A phenylalanine projects from a helix of the target, a bacterial phosphocarrier protein, beside an exposed strand edge and a run of acidic residues. The starting design, a 93-residue minibinder, paired a strand with that edge and set two helices against the neighbouring surface. No experimental measurements were used; all structures and binding effects were predicted by computation.

Target sequence: MESRVSFLSTKMLTKEVTIINKLGLHARASAKLTRLANQFQSEVWLTRNGRKVNAKSIMGVMTLAANKGSIIEIEVAGIDEFEALQALTTLINDHFGEGE

Starting binder sequence: PERVRFDDFTFKIMAEAREILKKALEKGATPKEIEKIVEKIIKKARKRMKKKGYSERYFEEMRELIIRRAENFQIFHKEKREREEGGEGEENQ

Predicted structure:
């Protein structure tokens, strides 16, 4: 029955994260985020200050202009939604691998 | 659309639940064994969330997610195993 299977399609998982790397969501960090998001089947959206963008689009991600200290909301939906949310949260909390 | 918001604590609860279920499925847990594991995960989550002051309504959202993830995880794991066995289990390869 589609209504029972559609629970995943009717609920989005969300989590706020803080950008903590020195340069924020600059081109390299945005590319890393976009490449990681594209590894998942789930939809991935980022919101900052009311602006919502597709995390699988590097141009979209760069338009957020999220500096260090910015709070963004990650929203995911799909079969691998929790894995996507966990991977993205980890990347951001690891300073996008930039050391600072 | 309806949203389930995680904070760091509830996110950790879900991550731990996933690891427990993953290990059980890798060891060949039956559906009945998985149900028992899910019941234990839910009971522990309820106790931890109540102790931290989370509402019963929020716990019910987390409980529903734990159950749905366990069901989806079993389906995904079963289909993956059948696909791999189907490729070798077909006659003459």

Round 1 made the binder swap Phe11→Glu, replacing a first-helix ring that lay against target Lys15, Phe82, Leu85 and Gln86. The variant's affinity was estimated to be far lower than that of the start, which remained the current lead. No reliable binding arrangement emerged, probably because a carboxylate suited this largely nonpolar patch poorly.

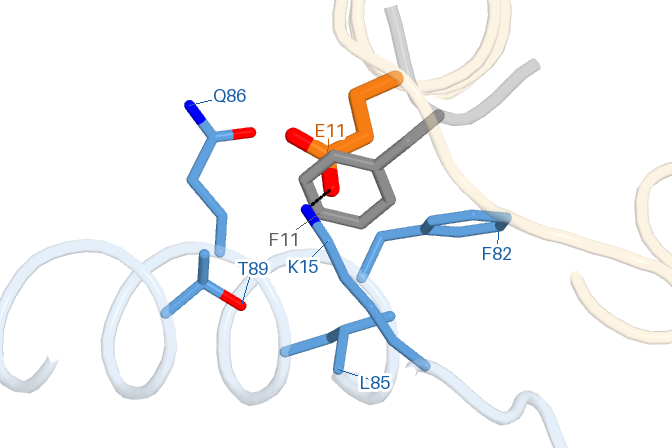
Phe11→Glu near target Lys15, Phe82, Leu85, Gln86 and Thr89, with the old side chain gray, the new one orange and target residues blue. Only one of the repeated predictions is pictured each time, with dashes for its possible hydrogen bonds; the description keeps to bonds found in a majority of the models.

Round 2 tried Leu65→Val/Phe76→Arg in the third helix, where Leu65 touched target Leu13 and Phe76 had no lasting partner. The computed binding call was a gain, and the pair became the current lead. Val65 still met Leu13, while Arg76 reached target Ile79. Arginine may have suited the acidic surroundings, although neither swap was tested alone.

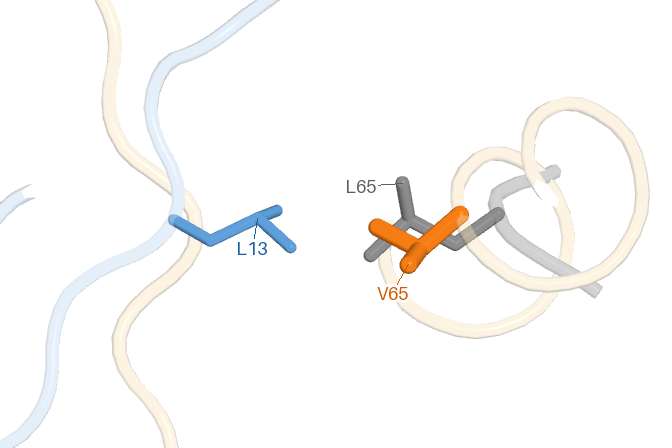
Leu65→Val beside target Leu13.

Round 3 introduced Met14→Phe/Phe73→Trp; Met14, in the first helix, rested on target Phe82, and Phe73, in the third, grazed target Glu83. Binding was expected to be poorer with these swaps, and they were dropped. Both larger residues kept the same partners, so the contacts did not explain the decline.

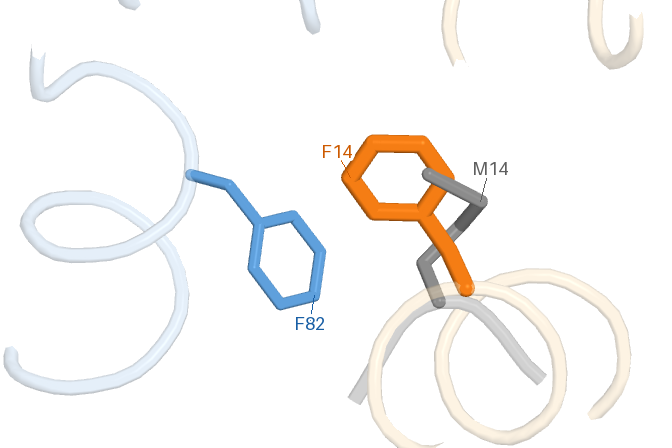
Met14→Phe beside target Phe82.

Round 4 made Met14→Trp/Val65→Tyr at positions touching target Phe82 and Leu13, respectively. The prediction was a large impairment. Both contacts persisted and Tyr65 hydrogen-bonded to target Glu81, but binder Glu64 lost a salt bridge to target Lys11 and binder Arg69 left Phe82. The added bulk may have displaced the third helix.

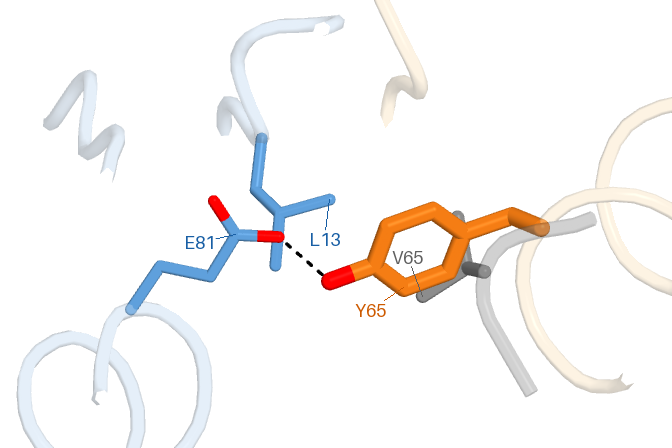
Val65→Tyr with target Leu13 and Glu81.

Round 5 tested Phe6→Tyr on the binder strand, where Phe6 touched target Leu13, Lys15, Phe82 and Leu85 and shared a backbone hydrogen bond with target Thr14. Estimated affinity fell far below that of the current lead. The variant could not be placed with confidence, suggesting that this greasy pocket offered neither room nor a partner for a hydroxyl.

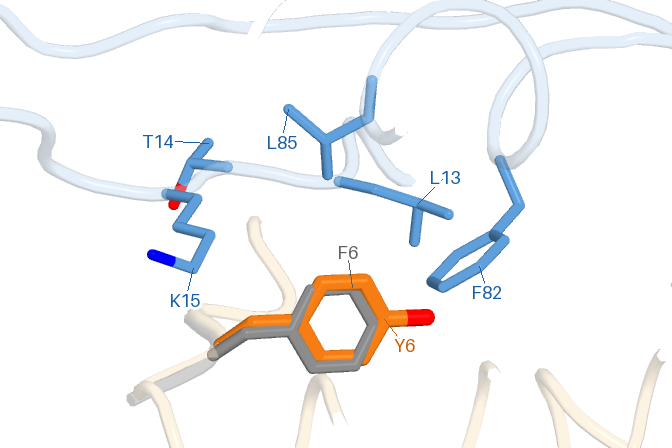
Phe6→Tyr among target Leu13, Thr14, Lys15, Phe82 and Leu85.

Round 6 combined Val4→Ala/Arg68→His. Val4 touched target Lys11 and paired its backbone with target Met12 and Thr14; Arg68, in the third helix, bonded to the Lys11 backbone and formed a salt bridge with target Glu81. The computed call was a large loss. No dependable complex was obtained, and reduced strand packing, loss of the arginine's charge or both could have been responsible.

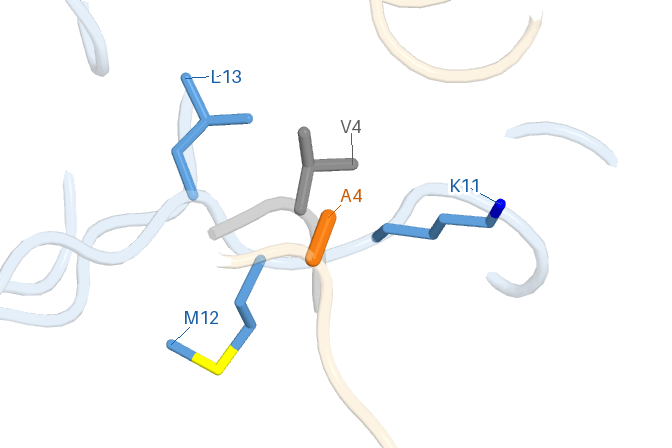
Val4→Ala, laid onto the earlier design's pose, near target Lys11, Met12 and Leu13.

Round 7 changed the same strand residue, next to target Lys11, by Val4→Met. Binding was predicted to be comparable, and valine stayed. Met4 preserved the backbone pairing and leaned on target Leu13 instead of Lys11, so the position appeared to accept a longer nonpolar side chain.

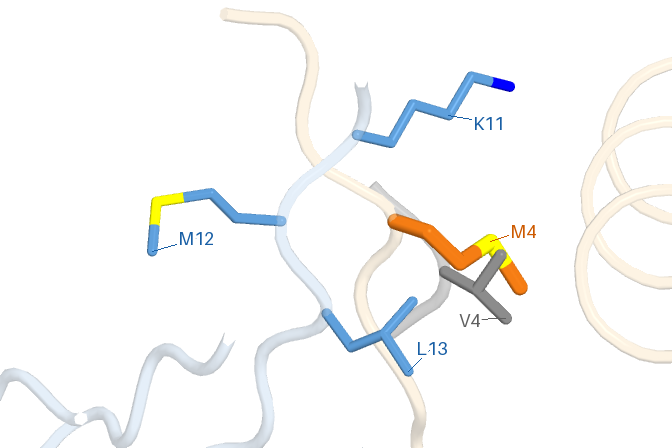
Val4→Met near target Lys11, Met12 and Leu13.

Round 8 applied Asn72→His to a third-helix residue that lay against target Ile79 and hydrogen-bonded to its backbone. Modelling indicated a probable improvement, and the swap was carried forward. His72 stayed on Ile79 but bonded to the backbone of target Gly78, while binder Arg68 gained a bond to the backbone of target Leu8. The helix may have seated more favourably along the target loop.

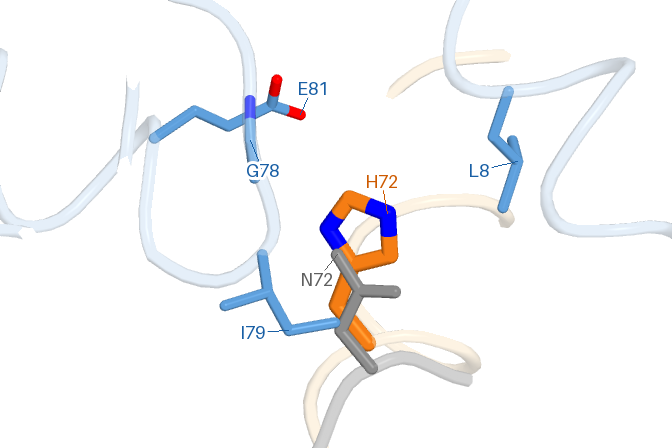
Asn72→His with target Leu8, Gly78, Ile79 and Glu81.

Round 9 made Arg5→Val in the strand, where the arginine formed a salt bridge with target Glu73. Affinity was estimated to be much lower than that of the current lead. Val5 touched target Thr14 and binder Val4 picked up target Leu13, but this packing apparently could not replace the charge pair.

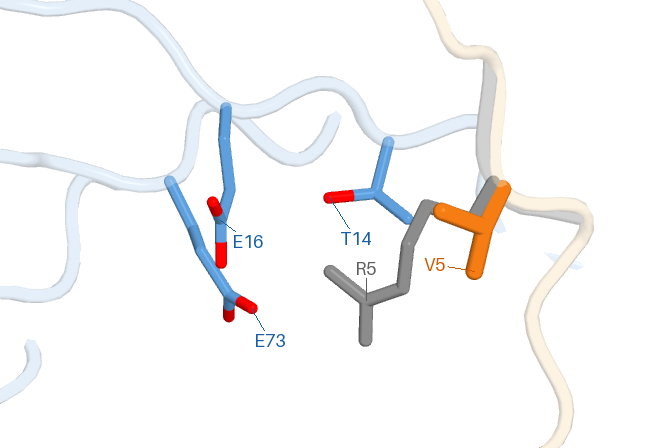
Arg5→Val near target Thr14, Glu16 and Glu73.

Round 10 tried Val4→Ala/Arg76→Lys. Val4 lay along target Lys11, Met12 and Thr14, while Arg76 now touched target Ile79 and Asp80 and paired with target Glu83. The binding call was a large predicted loss. The binder again found no convincing placement, which cast suspicion on the alanine shared with round 6, although that swap was not isolated.

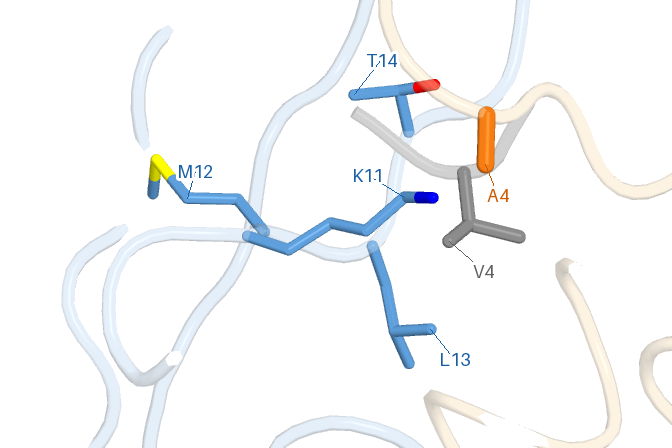
Val4→Ala alongside target Lys11, Met12, Leu13 and Thr14.

Round 11 introduced Phe6→Leu/Phe11→Glu, replacing rings that both contacted target Lys15, Phe82 and Leu85. Binding was expected to be far poorer. Leu6 retained Phe82 and Leu85, whereas Glu11 formed a salt bridge with Lys15 but gave up target Leu85, Gln86 and Thr89. Given round 1, the glutamate was the likelier cause.

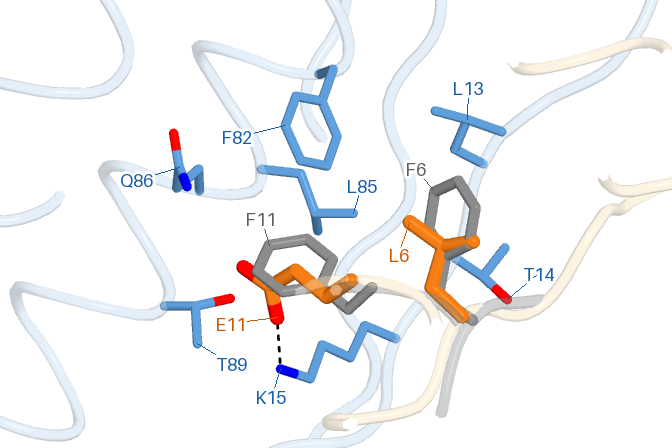
Phe6→Leu/Phe11→Glu among target Leu13, Lys15, Phe82, Leu85, Gln86 and Thr89.

Round 12 combined Phe6→Leu/Arg69→Gln. Phe6 occupied the pocket between target Leu13 and Phe82; Arg69, in the third helix, touched Phe82 and formed salt bridges with target Glu81 and Glu83. An improvement was predicted, and this variant became the current lead. Leu6 kept Phe82 and its backbone bond to target Thr14, and Gln69 hydrogen-bonded to Glu81. These sparser contacts did not explain the gain, and neither swap could be credited separately.

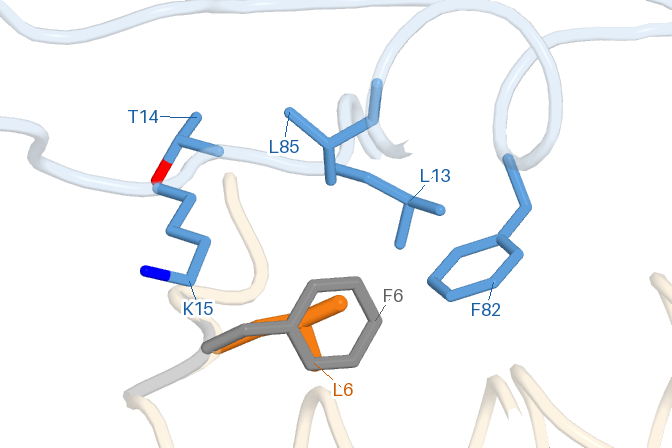
Phe6→Leu among target Leu13, Thr14, Lys15, Phe82 and Leu85.

Round 13 placed Gln93→Asp at the binder's C-terminus, which had no persistent contact with the target. Estimated affinity was close to that of the current lead, and the swap was not kept. Asp93 likewise found no partner, presumably lying too far away to matter.

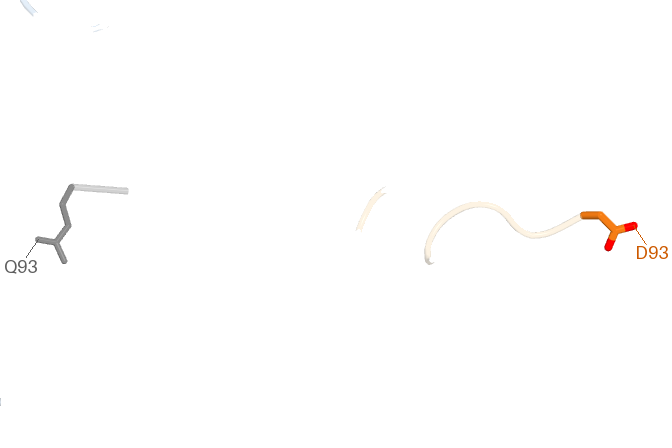
Gln93→Asp, with the old binder laid onto the new pose and no target residue near enough to draw.

Round 14 tested Phe11→Glu/Arg68→Met. Phe11 covered target Lys15, Phe82, Leu85, Gln86 and Thr89, and Arg68 held target Glu81 and the Lys11 backbone. The computed call was a loss. Glu11 paired with Lys15 and otherwise touched only Phe82, while Met68 merely rested on Lys11. The new salt bridge seemingly could not repay the lost packing and polar bonds.

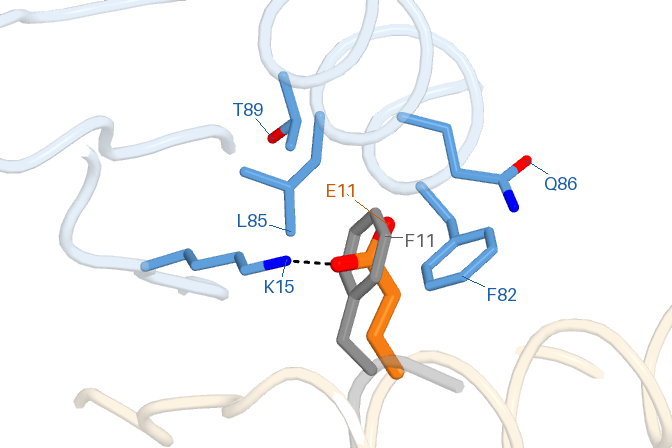
Phe11→Glu facing target Lys15, Phe82, Leu85, Gln86 and Thr89.

Round 15 made Asp7→Leu/Phe11→Trp, altering a loop residue that brushed target Lys15 and the ring lying against the target's Phe82 helix. Binding was predicted to be much poorer. No trustworthy arrangement resulted; the indole may have been too large, or the binder loop may have needed its aspartate.

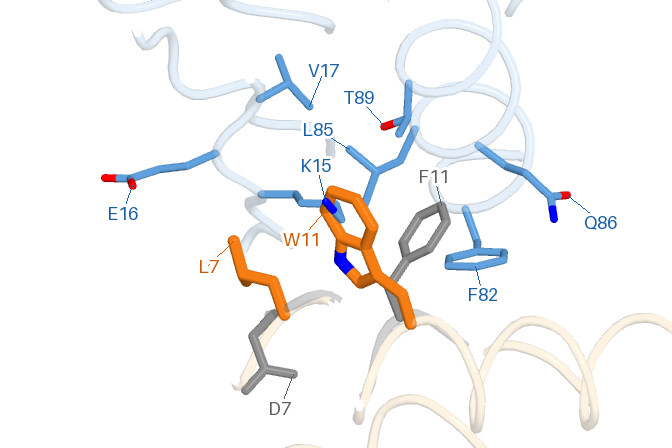
Asp7→Leu/Phe11→Trp, laid onto the earlier design's pose, near target Lys15, Glu16, Val17, Phe82 and Leu85.

Round 16 tried His72→Asn/Phe73→Met, where His72 engaged target Gly78 and Ile79 and Phe73 skimmed target Glu83. The calculation pointed to a probable improvement, and both swaps entered the current lead. Their own contacts were unchanged, but binder Val4 and Leu6 gained target Leu13, while binder Gln69 lost its bond to target Glu81. Because histidine had outranked asparagine in round 8, Met73 was a plausible contributor, although the background had since changed.

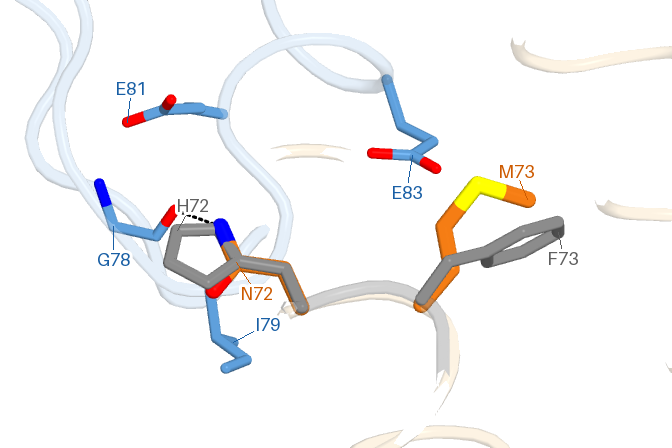
His72→Asn/Phe73→Met with target Gly78, Ile79, Glu81 and Glu83.

Round 17 applied Arg3→His to a strand residue that touched target Thr14 and formed salt bridges with target Glu73 and Glu75. Affinity was estimated to be near that of the current lead, which was retained. His3 kept Thr14 and hydrogen-bonded to Glu75, suggesting that a full charge was dispensable here.

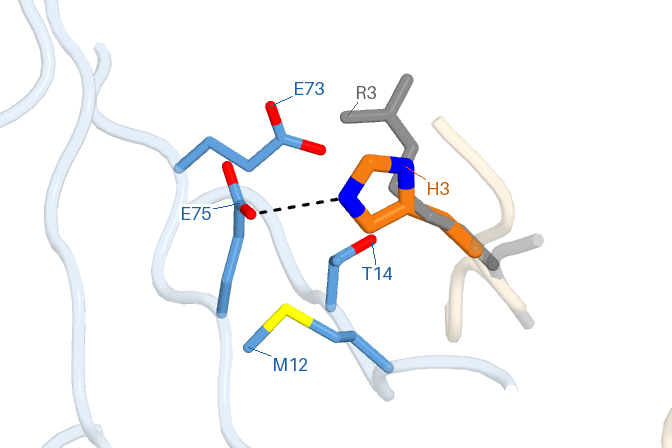
Arg3→His near target Met12, Thr14, Glu73 and Glu75.

Round 18 introduced Arg3→Met/Phe11→Tyr, changing that same salt-bridging arginine and the ring spanning target Lys15 and the Phe82 helix. The computed binding call was no change, and neither swap was adopted. Met3 lay against target Thr14 and Glu75, and Tyr11 kept all of the phenylalanine's partners. A hydroxyl probably had more room here than at binder position 6.

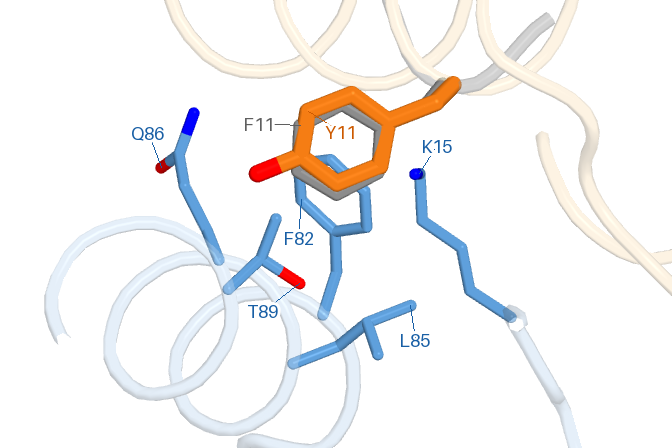
Phe11→Tyr facing target Lys15, Phe82, Leu85, Gln86 and Thr89.

Round 19 combined Arg18→Lys/Met73→Lys. Arg18, in the first helix, touched target Phe82 and paired with target Glu83, which Met73 scarcely reached. Binding was expected to be comparable, and the current lead stood. Lys18 kept Phe82 and hydrogen-bonded to target Gln86, while Lys73 took over the Glu83 salt bridge, perhaps an even exchange.

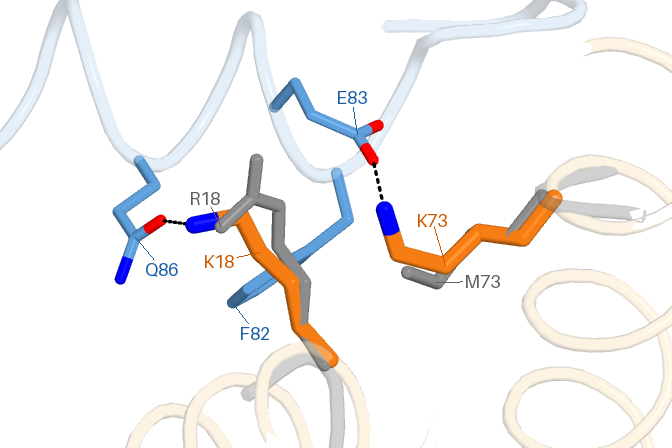
Arg18→Lys/Met73→Lys with target Phe82, Glu83 and Gln86.

The best design overall was that of round 16, which differed from the start by Phe6→Leu/Leu65→Val/Arg69→Gln/Phe73→Met/Phe76→Arg. Its interface was modelled with confidence, and its predicted binding ranked far above that of the start.

Final binder sequence: PERVRLDDFTFKIMAEAREILKKALEKGATPKEIEKIVEKIIKKARKRMKKKGYSERYFEEMREVIIRQAENMQIRHKEKREREEGGEGEENQ

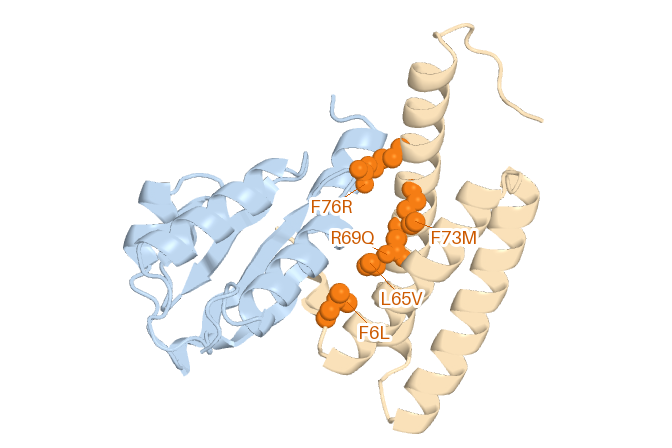
The whole final complex, with the target pale blue, the binder pale orange and side chains that differ from the start as orange spheres.

Taken together, the predictions favoured a binder strand whose backbone paired with target Met12 and Thr14 through positions 2, 4 and 6, beside a nonpolar cluster around target Leu13 and Phe82. In the binder, this meant valine or methionine at 4, leucine or phenylalanine at 6, phenylalanine or tyrosine at 11, and moderately sized residues such as Met14 and Val65. Around the cluster, they favoured binder Arg5 facing target Glu16 and Glu73, Arg68 facing target Glu81, a hydrogen-bonding residue at 72 with Arg76 along the target's Ile79 loop, and a basic residue within reach of target Glu83. Binder positions 3 and 93 were tolerant. The clearest changes to avoid were glutamate at 11, tyrosine at 6 and valine at 5. Alanine at 4, aromatic bulk at 14 or 65, replacement of Arg68 and tryptophan at 11 were also disfavoured, though only on the evidence of paired swaps.